Substitutions in a nanobody designed against dihydrodipicolinate reductase

The starting design was a nanobody (VHH) of 122 residues, modelled with its CDR2 and CDR3 against a surface formed mostly by β-strands on a Roseobacteraceae protein annotated as dihydrodipicolinate reductase. All structures and changes in binding described here were computed, and none was measured. Residues are numbered sequentially along each chain, not by an antibody scheme.

Target sequence: MSNRVAVTIAAAAALLVPQVAQAELKRIEDKSEFMQMVQGKTLSRPLVRLTVTADGRITGRGVTWDVTGSWDWKNGFFCRDLNWGGDDLGYNCQAVLANGSEMRFIADQGAGQSADFRLR

Starting design: QVQLQESGGGLVQAGGSLRLSCAVSGSDFSKFGFDWYRQAPGKQRELVASLKNSGRTIYADSVKGRFTITRDNAKNTVYLQMNSLKPEDTAVYYCHALRVRDLFLGDIYDYWGQGTQVTVSS

Modelled complex:
């Protein structure tokens, strides 16, 4: 009875995916800080361009249809209603993270799905 | 999950008509809006017509009054009726299905067909 332990040396290249060159995102809890970041800017991603203004409006386009909406800042969250070409897309309060060029919205007060926009 | 297949393209003389069809499979047809896009050689793909599931429509200025987008929910098919065709309408025409649940969360689901060639001779 003889046992030999076969040592398989897998030359696994370190497959640590290089951290995408994504500047660190900071949680934005203040309404005024949020507005300072978005004032005069377009929130952009493929198929979507949105503008958020200090008067509590959201305007823009999704694909081929106009976006309108309203927002307010409640308890550290961006809370908004959206209409898209006549369709009510509903109400959601979202956590906001940002750096100088990108903004991340996380649904359901930070517990939900997220999406990233460029600030242009 | 959703598949789109265009048909009805071909060669037609200027002033003629064609009807493009887009057969849709693999999901709830009624929850999508639909678009027709076109791409001529050397040009960017451009919107031709858009139809929301609510029945609202948009048309490119270049086709307004000549083209009509419709849908048949019983046949899971989208149509583009093209009348008074011009040589500048020559392009590959693409069907596009779209469902948007939230624009801030990226809940945008879209699917493209393979395209059908329309050639309008003078």

In CDR2, the binder's S50, K52, R56 and I58 gathered around target W65, and K52 also formed a salt bridge with target D87. Framework residue L47 rested on target T64. In CDR3, L98, V100 and L103 lay against target W84, D102 paired with target R80, and F104 reached into a largely hydrophobic pocket that included target L50, F78, L82, F105 and F117. Each mutant was made from the best design so far and compared with it.

The mutant R56→V/D102→E was predicted to impair binding. In the starting design, R56 lay on target W65 and hydrogen-bonded to the backbone of target G85, while D102 formed the salt bridge with target R80. Valine cannot make such a side-chain hydrogen bond, and glutamate holds its charge farther out than aspartate. Either change could have mattered, but the mutant could not be placed reliably on the target, so its contacts were unknown. It was set aside.

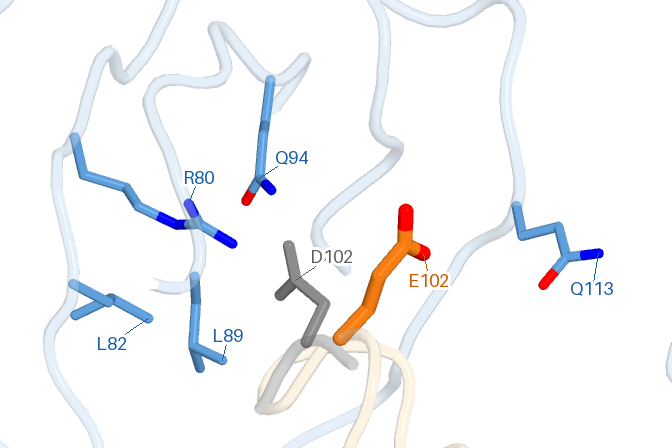
The D102→E substitution near target R80, L82 and Q94, with the old side chain in gray, the new one in orange and the target's residues in blue. Throughout, dashed lines are the polar contacts of just the one model drawn; only those that persist from model to model count as bonds in the text.

D35→T/S54→A was also predicted to impair binding. D35 in CDR1 had only grazed target T64, and S54 in CDR2 had only grazed target D87. Such marginal contacts did not explain the result, and the model of the mutant complex was too uncertain to interpret. The starting design remained the best so far.

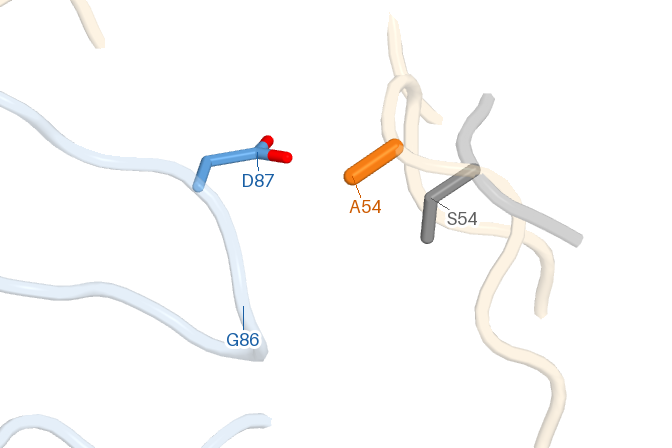
The S54→A substitution beside target G86 and D87.

With G33→I/L105→S, binding was predicted to improve. The CDR1 glycine had made no persistent contact, whereas isoleucine packed against target W84. In CDR3, L105 had touched target A107, and the smaller serine lay against target S114 instead. Elsewhere, R56 gained a salt bridge with target D87 and the D102 backbone hydrogen-bonded to target R45, although K52 and L98 lost contacts with target W84. Covering a tryptophan with a branched hydrocarbon and moving a polar residue next to a serine were both plausible benefits, but their effects could not be separated. Both substitutions were carried forward.

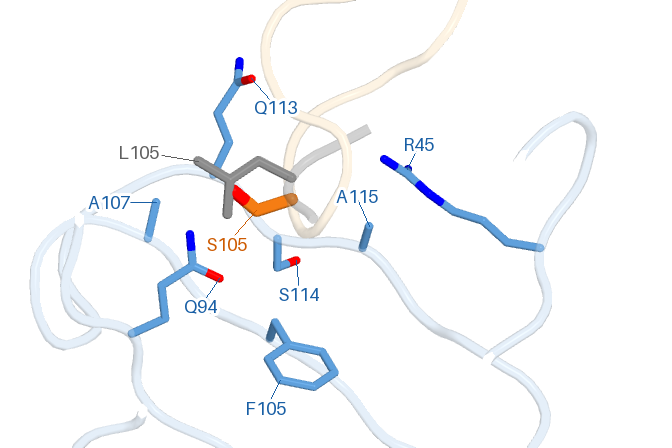
The L105→S substitution among target Q94, A107, Q113 and S114.

K52→L/D102→E was predicted to impair binding severely, and its position on the target was uncertain. K52 had packed on target W65 and paired with target D87, a salt bridge that leucine cannot form. D102 had engaged target R80 and Q94, as well as R45 through its backbone. Both unfavorable mutants with glutamate at 102 were consistent with a need for the shorter acid, though each carried a second substitution. Neither change was kept.

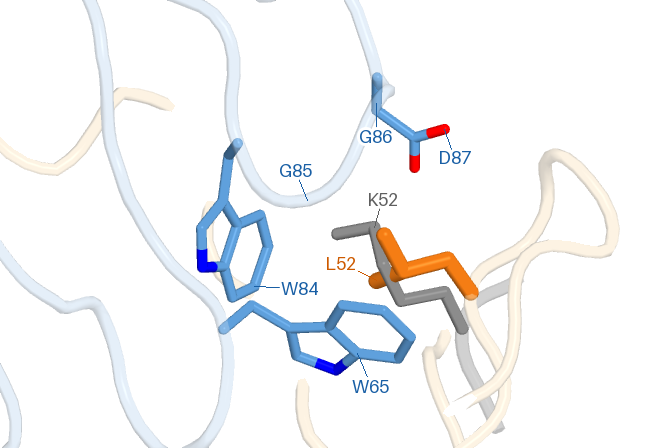
The K52→L substitution near target W65, W84 and D87.

The single substitution F104→M was predicted to improve binding. Methionine kept the phenylalanine's contacts with target L50, F78, R80, L82, F105 and F117, but no longer reached target V52 or I58. D102 also lost its hydrogen bond to target Q94, and L103 its contact with target L82. The contacts alone therefore did not account for the gain, although a flexible side chain may have fitted the pocket more easily than a rigid ring. This mutant became the best design so far.

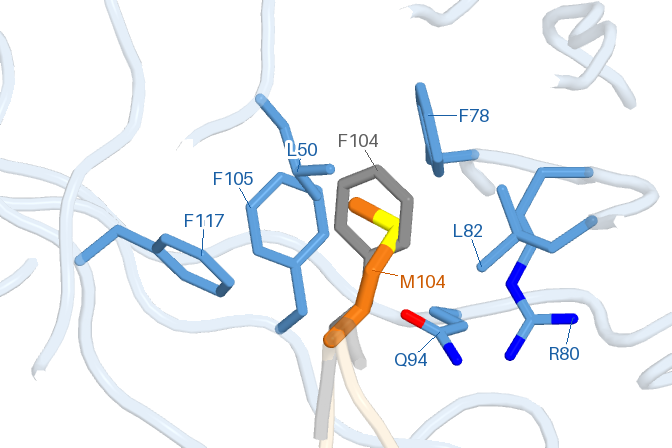
The F104→M substitution among target L50, F78, L82, F105 and F117.

For R56→W/L103→M, the prediction was impaired binding. Tryptophan still lay on target W65, but it replaced the arginine's salt bridge to target D87 with a hydrogen bond and lost the contacts with target G86. Methionine at 103 kept the backbone hydrogen bond to target R45 and the packing on target W84, while exchanging target L89 for V48, G62 and V67. The lost charge pair or the shifted packing may have been responsible, and the mutant was dropped.

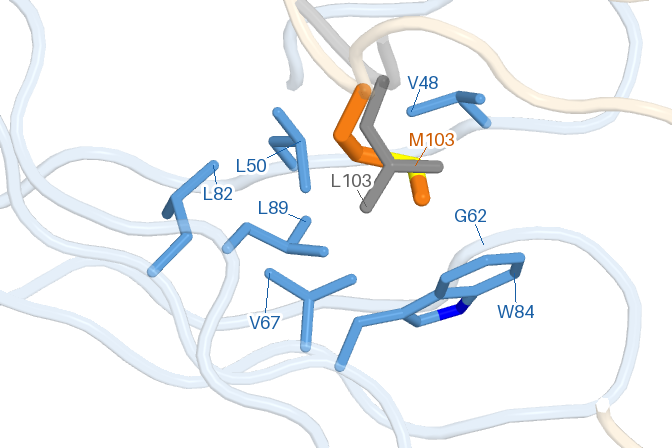
The L103→M substitution among target V48, V67, W84 and L89.

M104→F/D107→P was predicted to leave binding essentially unchanged. The restored phenylalanine again reached target V52 and I58. D107 had rested on target R4, whereas proline only brushed target Q113, and S105 lost a backbone hydrogen bond with target S114. Because methionine had been preferred in isolation, proline may have offset the reversion, but it was not tested alone. The best design so far kept M104 and D107.

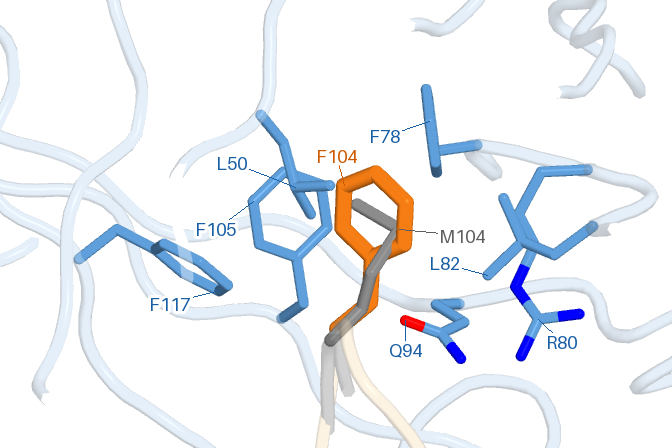
The M104→F substitution surrounded by target L50, F78, R80, L82 and F117.

Binding was predicted to be impaired by S54→T/D110→F. S54 had by then formed a hydrogen bond to target D87, and threonine merely packed against that residue. In CDR3, D110 had been at the fringe of the interface near target L47, and phenylalanine made only glancing contact with target V5. The mutant thus appeared to give up a polar interaction while leaving a large hydrophobic ring with little to cover. It was not retained.

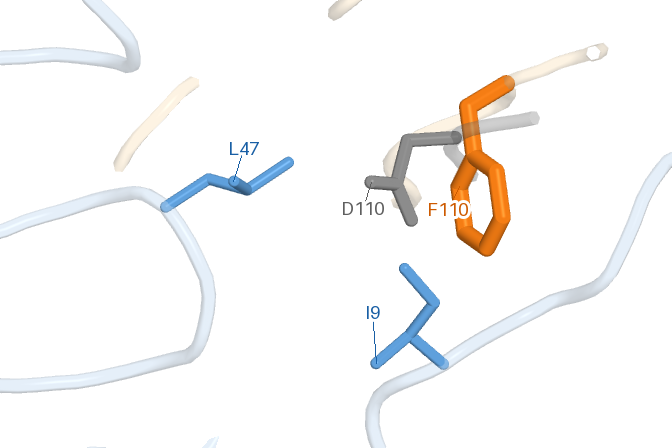
The D110→F substitution, shown with target I9 and L47.

S54→A/R56→N was likewise predicted to impair binding. Alanine, lacking a hydroxyl, hydrogen-bonded to target D87 only through its backbone. Asparagine stayed on target W65 and bonded to the backbone of target G85 instead of G86, but the salt bridge with target D87 was gone. Both substitutions removed side-chain partners of the same aspartate, which may explain the result, and both were discarded.

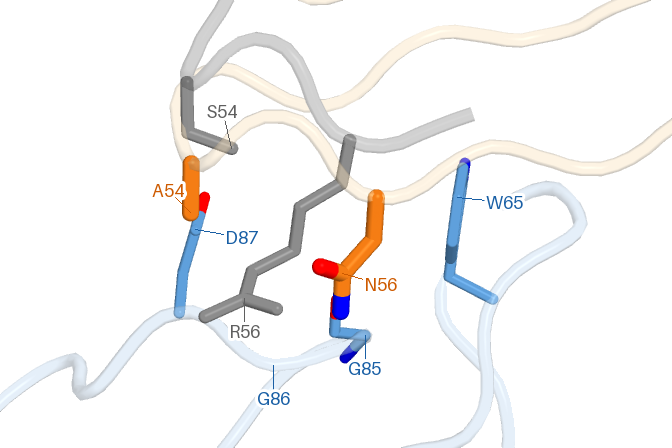
The R56→N and S54→A substitutions beside target W65, G85, G86 and D87.

G106→Q had no appreciable predicted effect on binding. Glutamine preserved the glycine's backbone hydrogen bond to target R45 and added packing and a hydrogen bond with target Q113. Nearby, M104 gained a backbone hydrogen bond to target Q94 but lost contact with target R80 and F117, and D102 lost its backbone bond to target R45. Gains and losses along the loop may have cancelled, and glycine was kept.

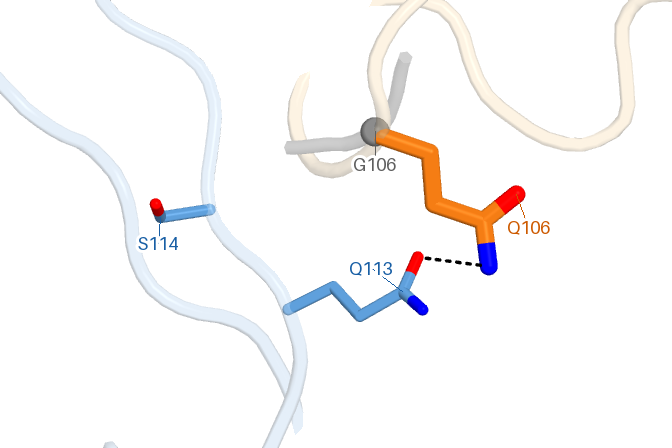
The G106→Q substitution next to target Q113 and S114.

The mutant G106→L/D107→A was predicted to impair binding sharply. Leucine packed on target Q113 but lost the backbone hydrogen bond to target R45, and alanine made no lasting contact where D107 had touched target R4. D102 also lost its bond to target R45, and S105 its bond to target Q94. Since glutamine had been tolerated at 106, the mere presence of a side chain was an unlikely cause, and disruption of the loop's hydrogen bonds seemed more probable. The pair was not carried forward.

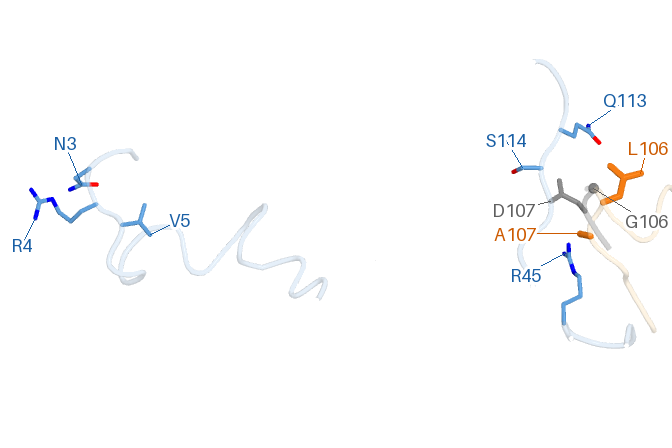
The G106→L and D107→A substitutions near target R4, R45, Q113 and S114.

K52→N/D107→P was predicted to improve binding. Asparagine gave up the lysine's salt bridge with target D87, but stayed on target W65 and hydrogen-bonded to the backbone of target G85. Its neighbors N53 and S54 gained hydrogen bonds to target D87 and G86, respectively, and S50 gained one to target T64. Proline packed on target Q113 in place of the aspartate's contact with target R4, and may have stiffened CDR3. The credit could not be divided, but the salt bridge from position 52 appeared dispensable with a polar replacement. Both substitutions entered the best design so far.

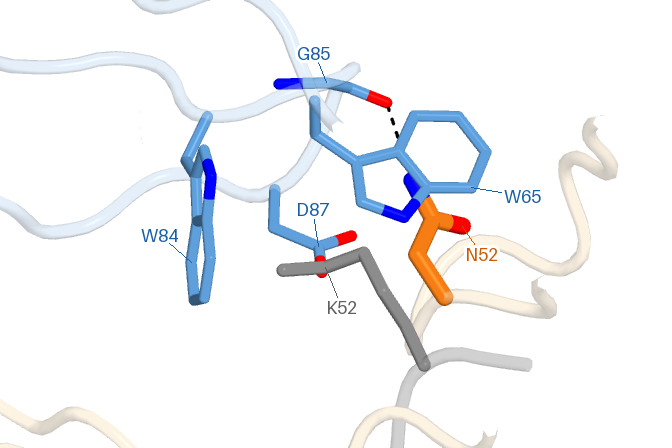
The K52→N substitution beside target W65, W84, G85 and D87.

Predicted binding stayed about the same with R56→Y/M104→I. Tyrosine packed on target W65 and G86, as arginine did in this background, where it had no salt bridge to lose. Isoleucine kept contact with target L50, R80, L82 and F105 but fell short of target F78 and F117. Both positions seemed to allow some variation, unless opposing effects had cancelled. R56 and M104 were retained.

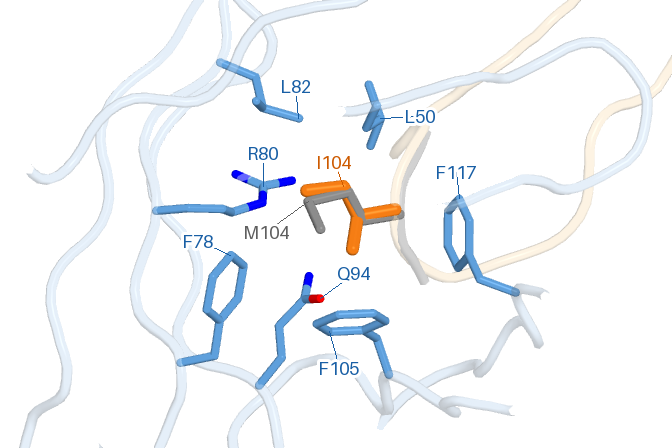
The M104→I substitution among target L50, F78, L82, F105 and F117.

G106→Q, made in the background containing N52 and P107, was again predicted to make little difference to binding. Glutamine kept the backbone hydrogen bond to target R45 and packed on target Q113, while P107 lost its own contact with that residue. One contact seemed simply to have replaced another, and glycine stayed.

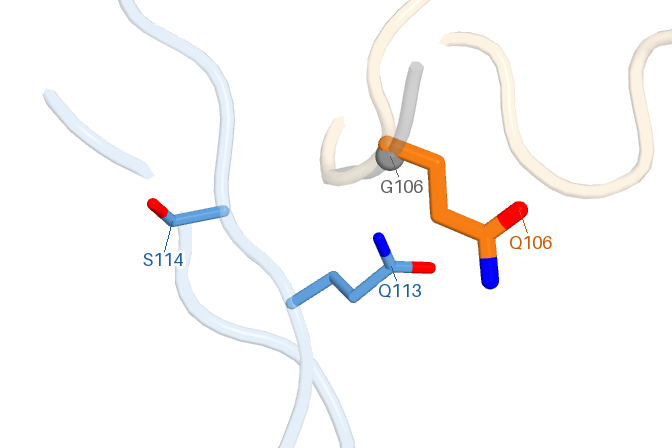
The G106→Q substitution, shown with target Q113 and S114.

With L98→Y/R101→P, the prediction was improved binding. Tyrosine preserved the leucine's packing on target V63 and W84 and added a hydrogen bond to target T64, a combination suited to an aromatic ring bearing a hydroxyl. Position 101 only skimmed target L89 as either residue, so any benefit from proline probably came through the shape of the loop. R56 regained its salt bridge with target D87 and D102 its backbone bond to target R45, although N53 and S54 lost hydrogen bonds involving the backbone. Neither substitution was tested alone, and both were kept.

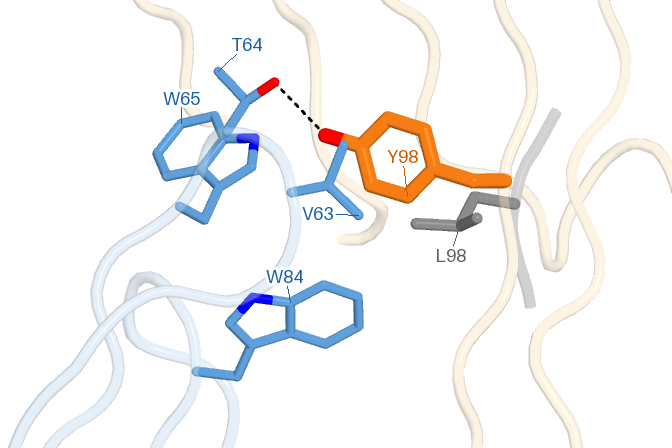
The L98→Y substitution near target V63, T64, W65 and W84.

That mutant was the best design overall. It differed from the start by G33→I/K52→N/L98→Y/R101→P/F104→M/L105→S/D107→P, had a confidently modelled interface, and was predicted to bind far better than the starting design.

Final design: QVQLQESGGGLVQAGGSLRLSCAVSGSDFSKFIFDWYRQAPGKQRELVASLNNSGRTIYADSVKGRFTITRDNAKNTVYLQMNSLKPEDTAVYYCHAYRVPDLMSGPIYDYWGQGTQVTVSS

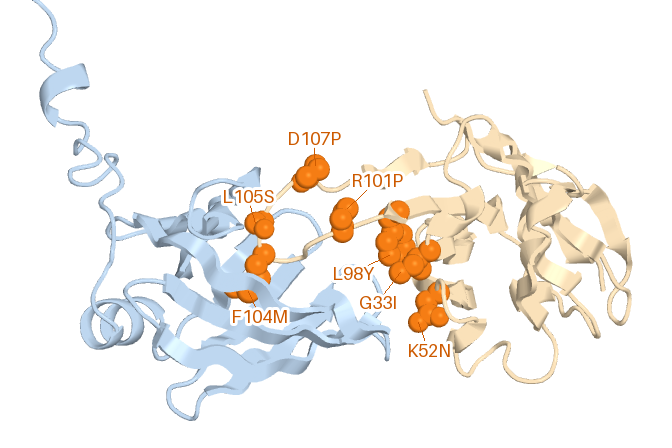
The final complex, with the target in pale blue, the binder in pale orange and the side chains that differ from the start as orange spheres.

Taken together, the predictions favored a binder that covered target W65 and W84 with nonpolar surface, supplied by I33, I58, Y98, V100 and L103, with the Y98 hydroxyl available to target T64. The pocket around target L50, F78, L82 and F105 took a hydrophobic side chain at binder position 104, where methionine provided the only improvement traced to a single substitution. Along the target's G85–D87 stretch, the favored CDR2 offered hydrogen-bond donors through N52, S54 and R56. In CDR3, the predictions favored aspartate at 102 facing target R80, serine at 105 near target Q94 and S114, and a backbone able to bond to target R45, with glycine or glutamine at 106 and with prolines accommodated at 101 and 107.

The predictions argued against glutamate at binder position 102, leucine at 52, replacing the serine at 54, a large hydrophobic residue at the peripheral position 110, and above all the pairs K52→L/D102→E and G106→L/D107→A. All of these cautions came from double mutants, so they were firmer for the combinations than for any one substitution.